The starting design is a 124-residue nanobody against the SSU rRNA (adenine(1518)-N(6)/adenine(1519)-N(6))-dimethyltransferase of Candidatus Karelsulcia muelleri. Every structure and outcome here is computed, not measured.

Target: MKYAKKLGQNFLIDNNIAKKIVNALYYKKNKKSLNVLEVGAGNGILTKYLLKSKLLLIELDTLYVNILRAKFPSLKERIINLDIIKFNPLHFNLTNFILLGNFPYSVSSQILFYLLKYKEFITECVGMFPKKVADRIVNKKKRKKNISVLTILIKTYFQTKYLFTVSNSVFSPQPKIKSSVIKITRKKNISINYIILKKIVKTAFSQRRKQIKNSLNKILFDNEFISNPIFNKRVEQLSIVDFTNISRKVIKFE

Starting design: EVQLVESGGGVVQPGRSLRLSCAASGFTFDYYDDHWVRQAPGKGLEWIGNIDDGGTTKYNPSLKSLVTISRDDSTNTLYLQMNSLRAEDTAIYYCARDGGYTDSDGNAHIEDSWGKGTLVTVSS

The predicted pose of the binder on its target:
Amino acid sequence: MKYAKKLGQNFLIDNNIAKKIVNALYYKKNKKSLNVLEVGAGNGILTKYLLKSKLLLIELDTLYVNILRAKFPSLKERIINLDIIKFNPLHFNLTNFILLGNFPYSVSSQILFYLLKYKEFITECVGMFPKKVADRIVNKKKRKKNISVLTILIKTYFQTKYLFTVSNSVFSPQPKIKSSVIKITRKKNISINYIILKKIVKTAFSQRRKQIKNSLNKILFDNEFISNPIFNKRVEQLSIVDFTNISRKVIKFE
Amino acid sequence: EVQLVESGGGVVQPGRSLRLSCAASGFTFDYYDDHWVRQAPGKGLEWIGNIDDGGTTKYNPSLKSLVTISRDDSTNTLYLQMNSLRAEDTAIYYCARDGGYTDSDGNAHIEDSWGKGTLVTVSS
Repeated sequence: MKYAKKLGQNFLIDNNIAKKIVNALYYKKNKKSLNVLEVGAGNGILTKYLLKSKLLLIELDTLYVNILRAKFPSLKERIINLDIIKFNPLHFNLTNFILLGNFPYSVSSQILFYLLKYKEFITECVGMFPKKVADRIVNKKKRKKNISVLTILIKTYFQTKYLFTVSNSVFSPQPKIKSSVIKITRKKNISINYIILKKIVKTAFSQRRKQIKNSLNKILFDNEFISNPIFNKRVEQLSIVDFTNISRKVIKFE
Repeated sequence: EVQLVESGGGVVQPGRSLRLSCAASGFTFDYYDDHWVRQAPGKGLEWIGNIDDGGTTKYNPSLKSLVTISRDDSTNTLYLQMNSLRAEDTAIYYCARDGGYTDSDGNAHIEDSWGKGTLVTVSS
């Protein structure tokens, strides 16, 4: 199962970049009150700047779990040898926390799945992603090729922001591609059911060349609402607000 | 491909209890959640709650005291227990499984599957 996830075995070695990443965390509360879940801690370069927080580490690799326990004996059982997708925060009474880490290609989609699964508990994520992945998530220039089911779902529940790009030279071994640090912050006042939204977005994308009125033709909406001009658009032309409005107006699936 | 079939609907008197079933088959997800959603006549879809692949439940706060979601993993069957039924609980009840997987090429896929629904009528 982990074979496809071996890419991105590049470790951050620059302490100034590590400090910059940690300092990007939301400071509404002081660091001592922050619940932080660090994923893929590796040899602990971010970890050493997080010790004043309420910290849990998730590391899949037993070798690095042993290294981390030797480096940070005060953390003890707070260093958890587990795949992030299998980590249930409720089992650790973790209901309001910040996600942080270095996320190579092999982990990137699992982090996004995790954010969606536990969006009610995760207030923000500060993560280092491959630049191409970061560009897709933030989609600053609103490029249609970067619009997907996953990115629409993420951007429905989270605000996304570029923080900075990281030089290849701050990793060992040095990767061929650059990385970017982005911030993903939970939006407030989202009162849409995820499963309903997901069905709408997936259905529209399954027929992305068609106008919405045709791609969603087996979903019943109020007759007045189907006159809305958004039904003449294609899926890539819809805003996040358009999707949430459509989802709230679903009467029946069929 | 996941297939979901609801059963247990029918006519029931107010104040009574009813248990709905949803048989699931064909799933290949890395992770998933099972949901119950209902639709009363003339109204929009209302999410009832879910149970994740590890057994943790979440409920719509307005329905939390009236319903219980469970799953028997040995039979791949999802259940919705409804108590103290009222006329406003008359609806088509759907089960759905959503989740994600990463294919052999490392590409992420988000998938869902919905049953066709079962009608519950609370006659008063």

Numbering is sequential along each chain, not by an antibody scheme. The binder's Y31, A108 and I110 gather around target F113, while its D53, D98 and E111 pair with target lysines K117, K198 and K202. Framework residues L45, W47 and W114 lie against the target's N193 to K199 stretch.

## Trial 1: K58->Y

Predicted binding strength for K58->Y, in CDR2, is lower than for the parent sequence, here the starting design. K58 forms a salt bridge with target E120, which neutral tyrosine cannot reproduce. That loss may be why the variant cannot be placed confidently.

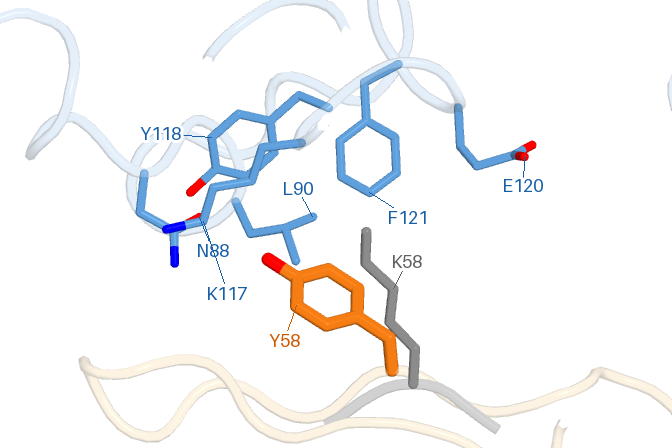
K58->Y near target K117, Y118 and E120, with the old side chain gray, the new one orange and target residues blue. Here and below, any dashes link polar atoms that lie close in one sampled model; the description keeps to bonds found in a majority of the models.

## Trial 2: Y31->L

Annotation for Y31->L, in CDR1: predicted to reduce affinity. Y31 rests against target I85 and F113, and the leucine variant has no reliable pose. A flat aromatic ring may suit this hydrophobic patch better than a branched chain.

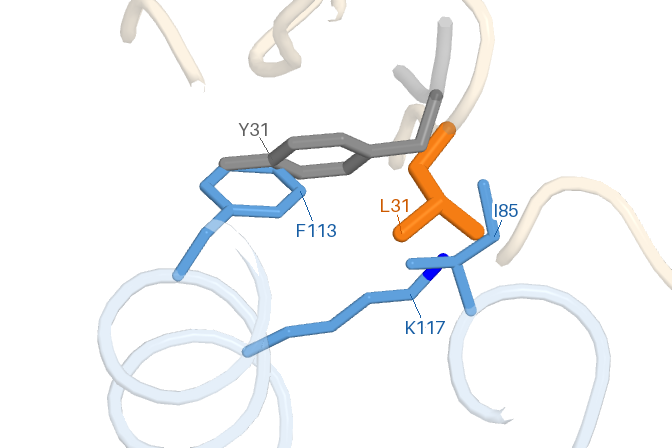
Y31->L with target I85, F113 and K117.

## Trial 3: A108->S

A108->S, in CDR3, is worth a look, because it improves modelled binding. Alanine sits against target F113, whereas serine only grazes target S106 and S109, polar neighbours that may suit its hydroxyl. Elsewhere, binder D52 gains a salt bridge with target K117, and target K198 exchanges a hydrogen bond to G99 and packing with I110 for contact with D112, so the benefit could be indirect. S108 joins the parent sequence.

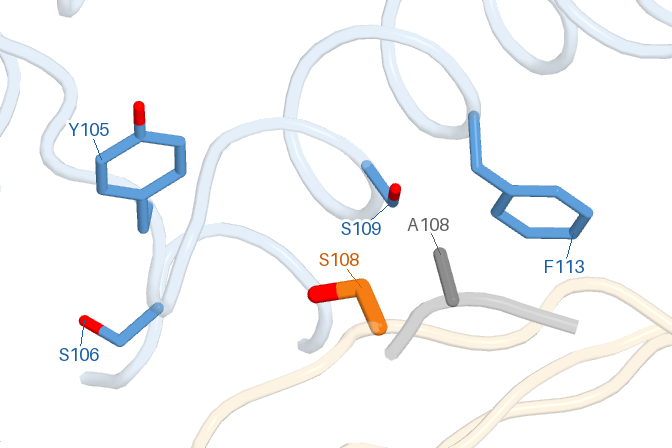
A108->S with target Y105, S106, S109 and F113.

## Trial 4: H109->P

Computed binding strength for H109->P is far lower than for the parent sequence. H109, in CDR3, makes no lasting target contact, yet the variant's placement becomes uncertain. Proline restricts the backbone and may distort the loop.

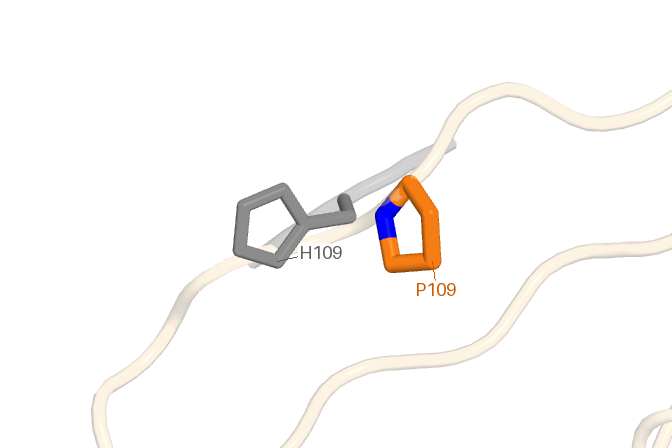
H109->P, with no target residue near enough to draw.

## Trial 5: Y31->D

Annotation for Y31->D: strongly affinity-reducing in the prediction. Y31 now touches target Q110 as well as I85 and F113, and no dependable pose emerges with aspartate. A short, charged side chain probably covers this largely nonpolar surface poorly.

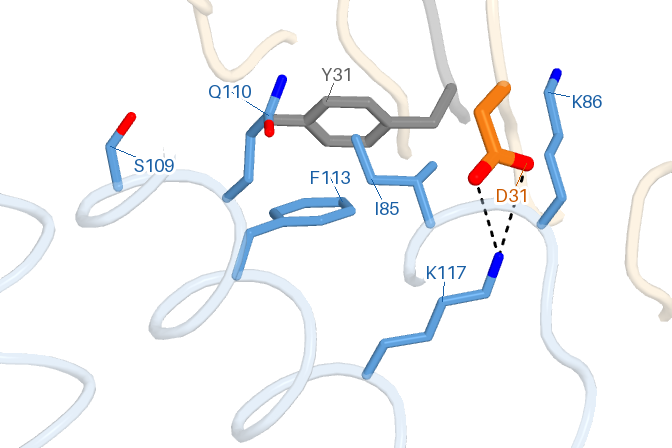
Y31->D with target I85, Q110 and F113.

## Trial 6: D112->Y

D112->Y, in CDR3, merits a look, because it severely impairs predicted binding. D112 lies against target K198 and K202 and forms a salt bridge with the latter. The variant finds no convincing placement, perhaps because a bulky ring fits badly beside these lysines.

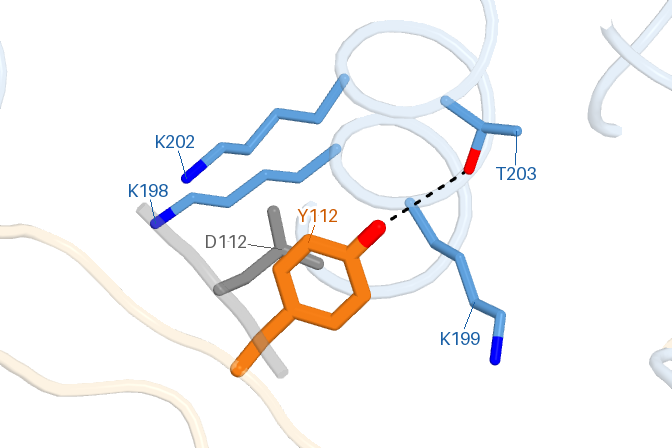
D112->Y with target K198, K199, K202 and T203.

## Trial 7: D30->K

Modelled binding for D30->K, in CDR1, seems far weaker than for the parent sequence. A backbone hydrogen bond to target K86 dwindles to a glancing contact, and binder D52 loses its salt bridge with target K117. Repulsion from this lysine-rich face is a plausible cause.

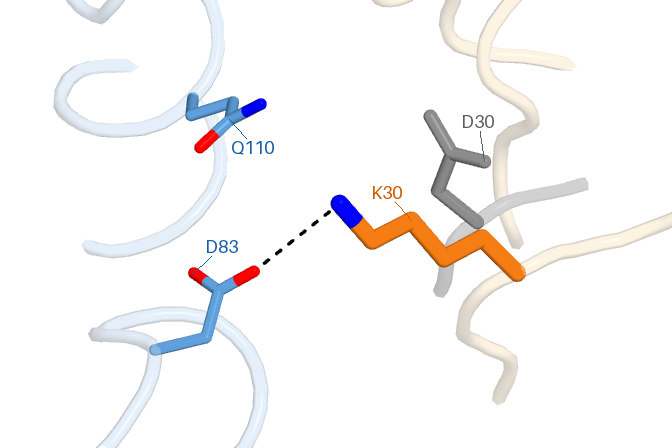
D30->K with target D83 and Q110.

## Trial 8: H35->Y

Annotation for H35->Y, in CDR1: expected to reduce affinity sharply. H35 leans on target I195, and the tyrosine variant has no trustworthy pose. There may be too little room for the larger ring.

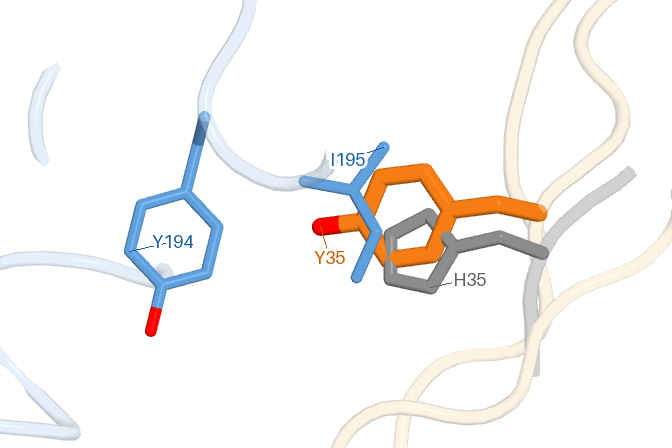
H35->Y with target Y194 and I195.

## Trial 9: Y31->H

Y31->H deserves attention, because it impairs computed binding. Histidine keeps the contacts with target I85 and F113 but loses Q110. New contacts from binder S108 to target S109 and from binder I110 to target K198 do not make up the difference. The smaller, more polar ring seems only a partial substitute for tyrosine.

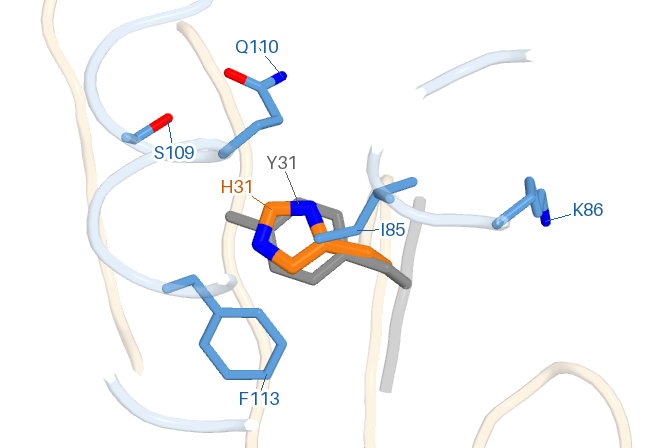
Y31->H with target I85, S109, Q110 and F113.

## Trial 10: S108->A and H109->P

Predicted binding strength for S108->A with H109->P is far below that of the parent sequence. S108 brushes target S106 and S109, H109 has no steady partner, and the variant cannot be positioned reliably. Proline alone gives a large drop in trial 4, and restoring alanine does not rescue it.

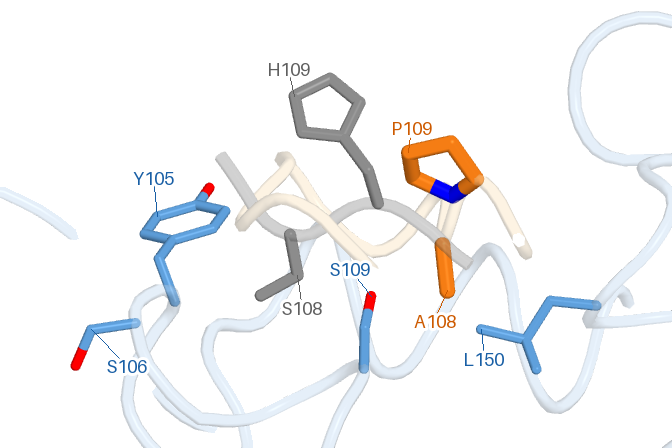
S108->A and H109->P laid onto the parent pose, with target Y105, S106, S109 and L150.

## Trial 11: H35->V and I110->L

Annotation for H35->V with I110->L: strongly affinity-reducing, as modelled. H35 meets target I195, while I110 meets target F113 and L150. The variant's pose is unresolved. Reshaping either side chain could spoil hydrophobic packing, and their effects cannot be separated.

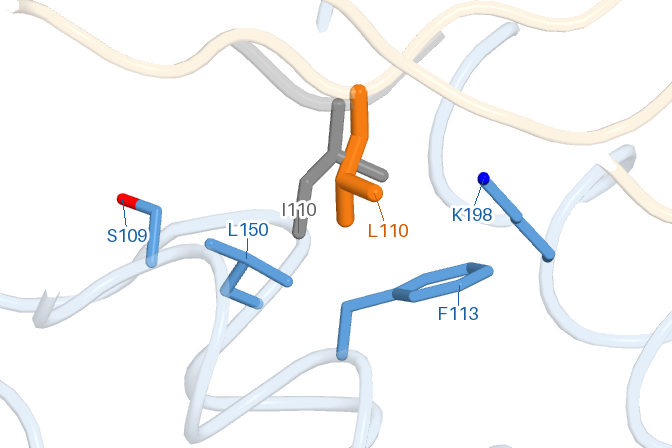
I110->L with target S109, F113, L150 and K198.

## Trial 12: D33->W and G99->E

D33->W with G99->E is worth a look, because the pair greatly weakens predicted binding. D33, in CDR1, forms a salt bridge with target K117, and G99, in CDR3, skims target F113 and K198. The variant yields no clear pose. Losing the charge pair, crowding the glycine's space, or both could be responsible.

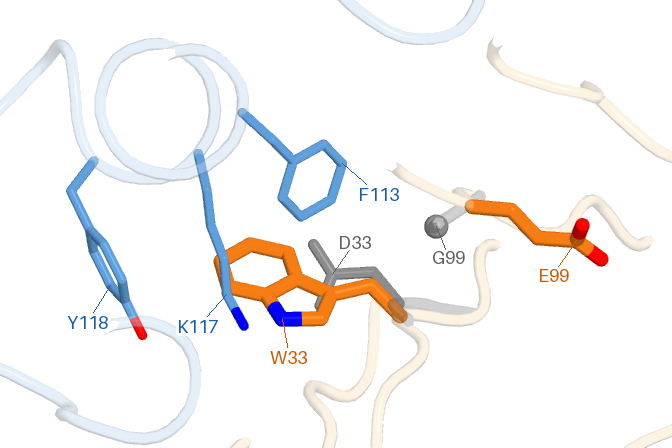
D33->W and G99->E laid onto the parent pose, with target F113, K117 and Y118.

## Trial 13: D112->T

Computed binding strength for D112->T is far higher than for the parent sequence. The salt bridge with target K202 gives way to a hydrogen bond with target K198, and framework Y94 gains contact with target F253. Given the tyrosine result, this position seems to need compactness and polarity more than charge. T112 is carried forward.

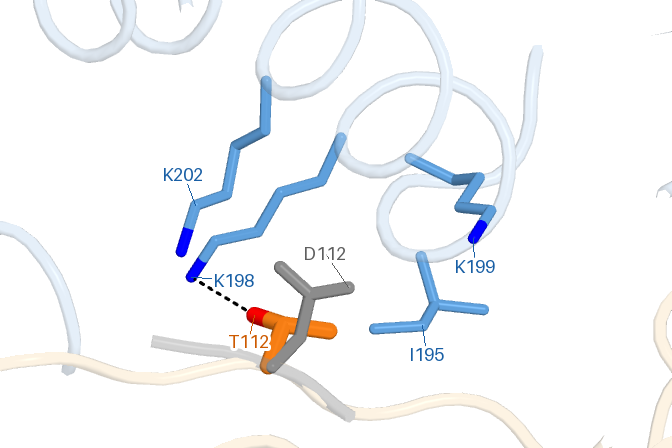
D112->T with target I195, K198, K199 and K202.

## Trial 14: D98->M

Annotation for D98->M, in CDR3: predicted to reduce affinity greatly. D98 engages three target residues, hydrogen-bonding to Y194, touching I195 and forming a salt bridge with K198. Methionine can offer packing but neither polar interaction, which may explain why the variant has no settled pose.

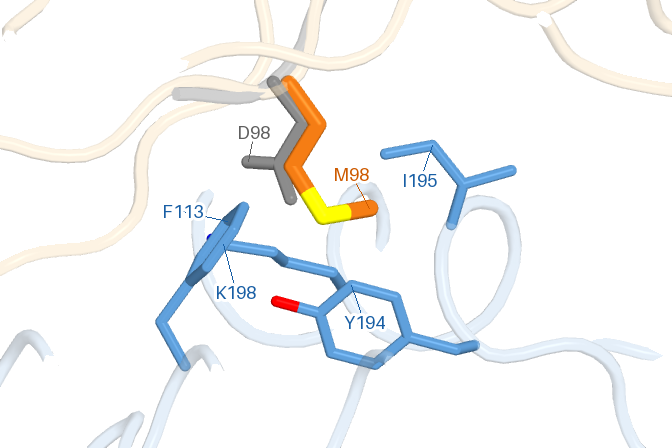
D98->M laid onto the parent pose, with target F113, Y194, I195 and K198.

## Trial 15: D105->Q and I110->V

D105->Q with I110->V, both in CDR3, merits a look, because the pair improves predicted binding. Position 105 has no persistent target contact before or after, and valine keeps isoleucine's contacts with target S109 and F113. The pose shifts, separating framework Q39 from target I251 and framework L45 from target F253. These contacts do not explain the gain, and neither mutation can be credited alone. Both are kept.

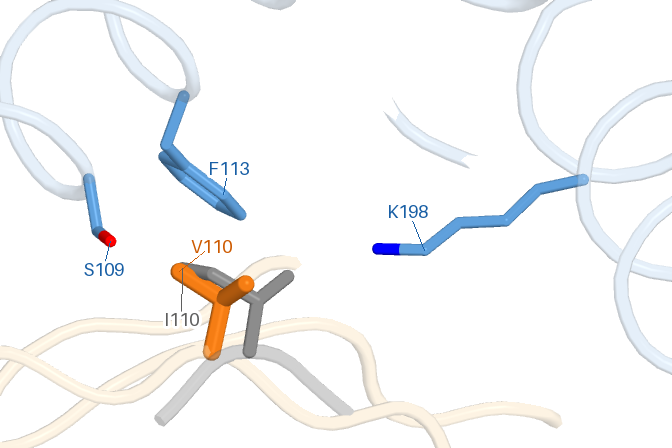
I110->V with target S109, F113 and K198.

## What the predictions favor

The best design carries D105->Q, A108->S, I110->V and D112->T. It is predicted to bind far better than the start, with a confidently modelled interface.

Final design: EVQLVESGGGVVQPGRSLRLSCAASGFTFDYYDDHWVRQAPGKGLEWIGNIDDGGTTKYNPSLKSLVTISRDDSTNTLYLQMNSLRAEDTAIYYCARDGGYTDSQGNSHVETSWGKGTLVTVSS

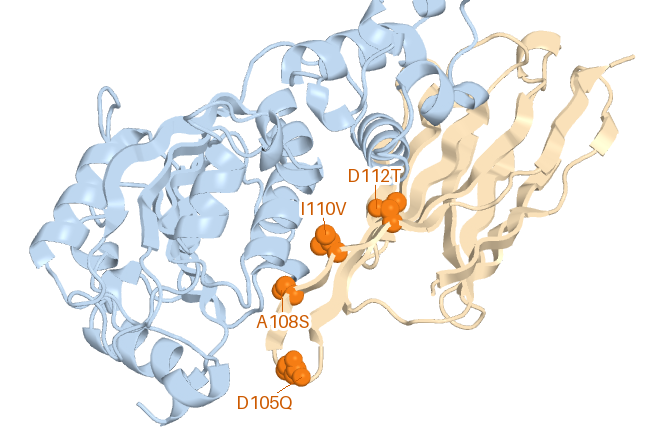
The whole final complex, with the target pale blue, the binder pale orange and side chains that differ from the start as orange spheres.

The predictions favor a binder that covers two hydrophobic patches on the target's helices. Around target I85 and F113, that means tyrosine at binder position 31 and a beta-branched aliphatic residue at 110. Around target I195 and I196, it means H35 alongside framework V37, L45 and W114.

Complementary charges surround these patches. Binder D33 and D52 pair with target K117, D53 with target K86, D98 with target K198, and K58 with target E120. Small hydroxyl side chains are favored in CDR3, where S108 hydrogen-bonds to the backbone of target S106 and T112 to target K198.

The predictions argue against lysine at binder position 30, bulky tyrosine at 35 or 112, and leucine, aspartate or histidine at 31. They also disfavor giving up the salt bridges at 58 and 98, and placing proline at 109, even though that position makes no steady contact with the target.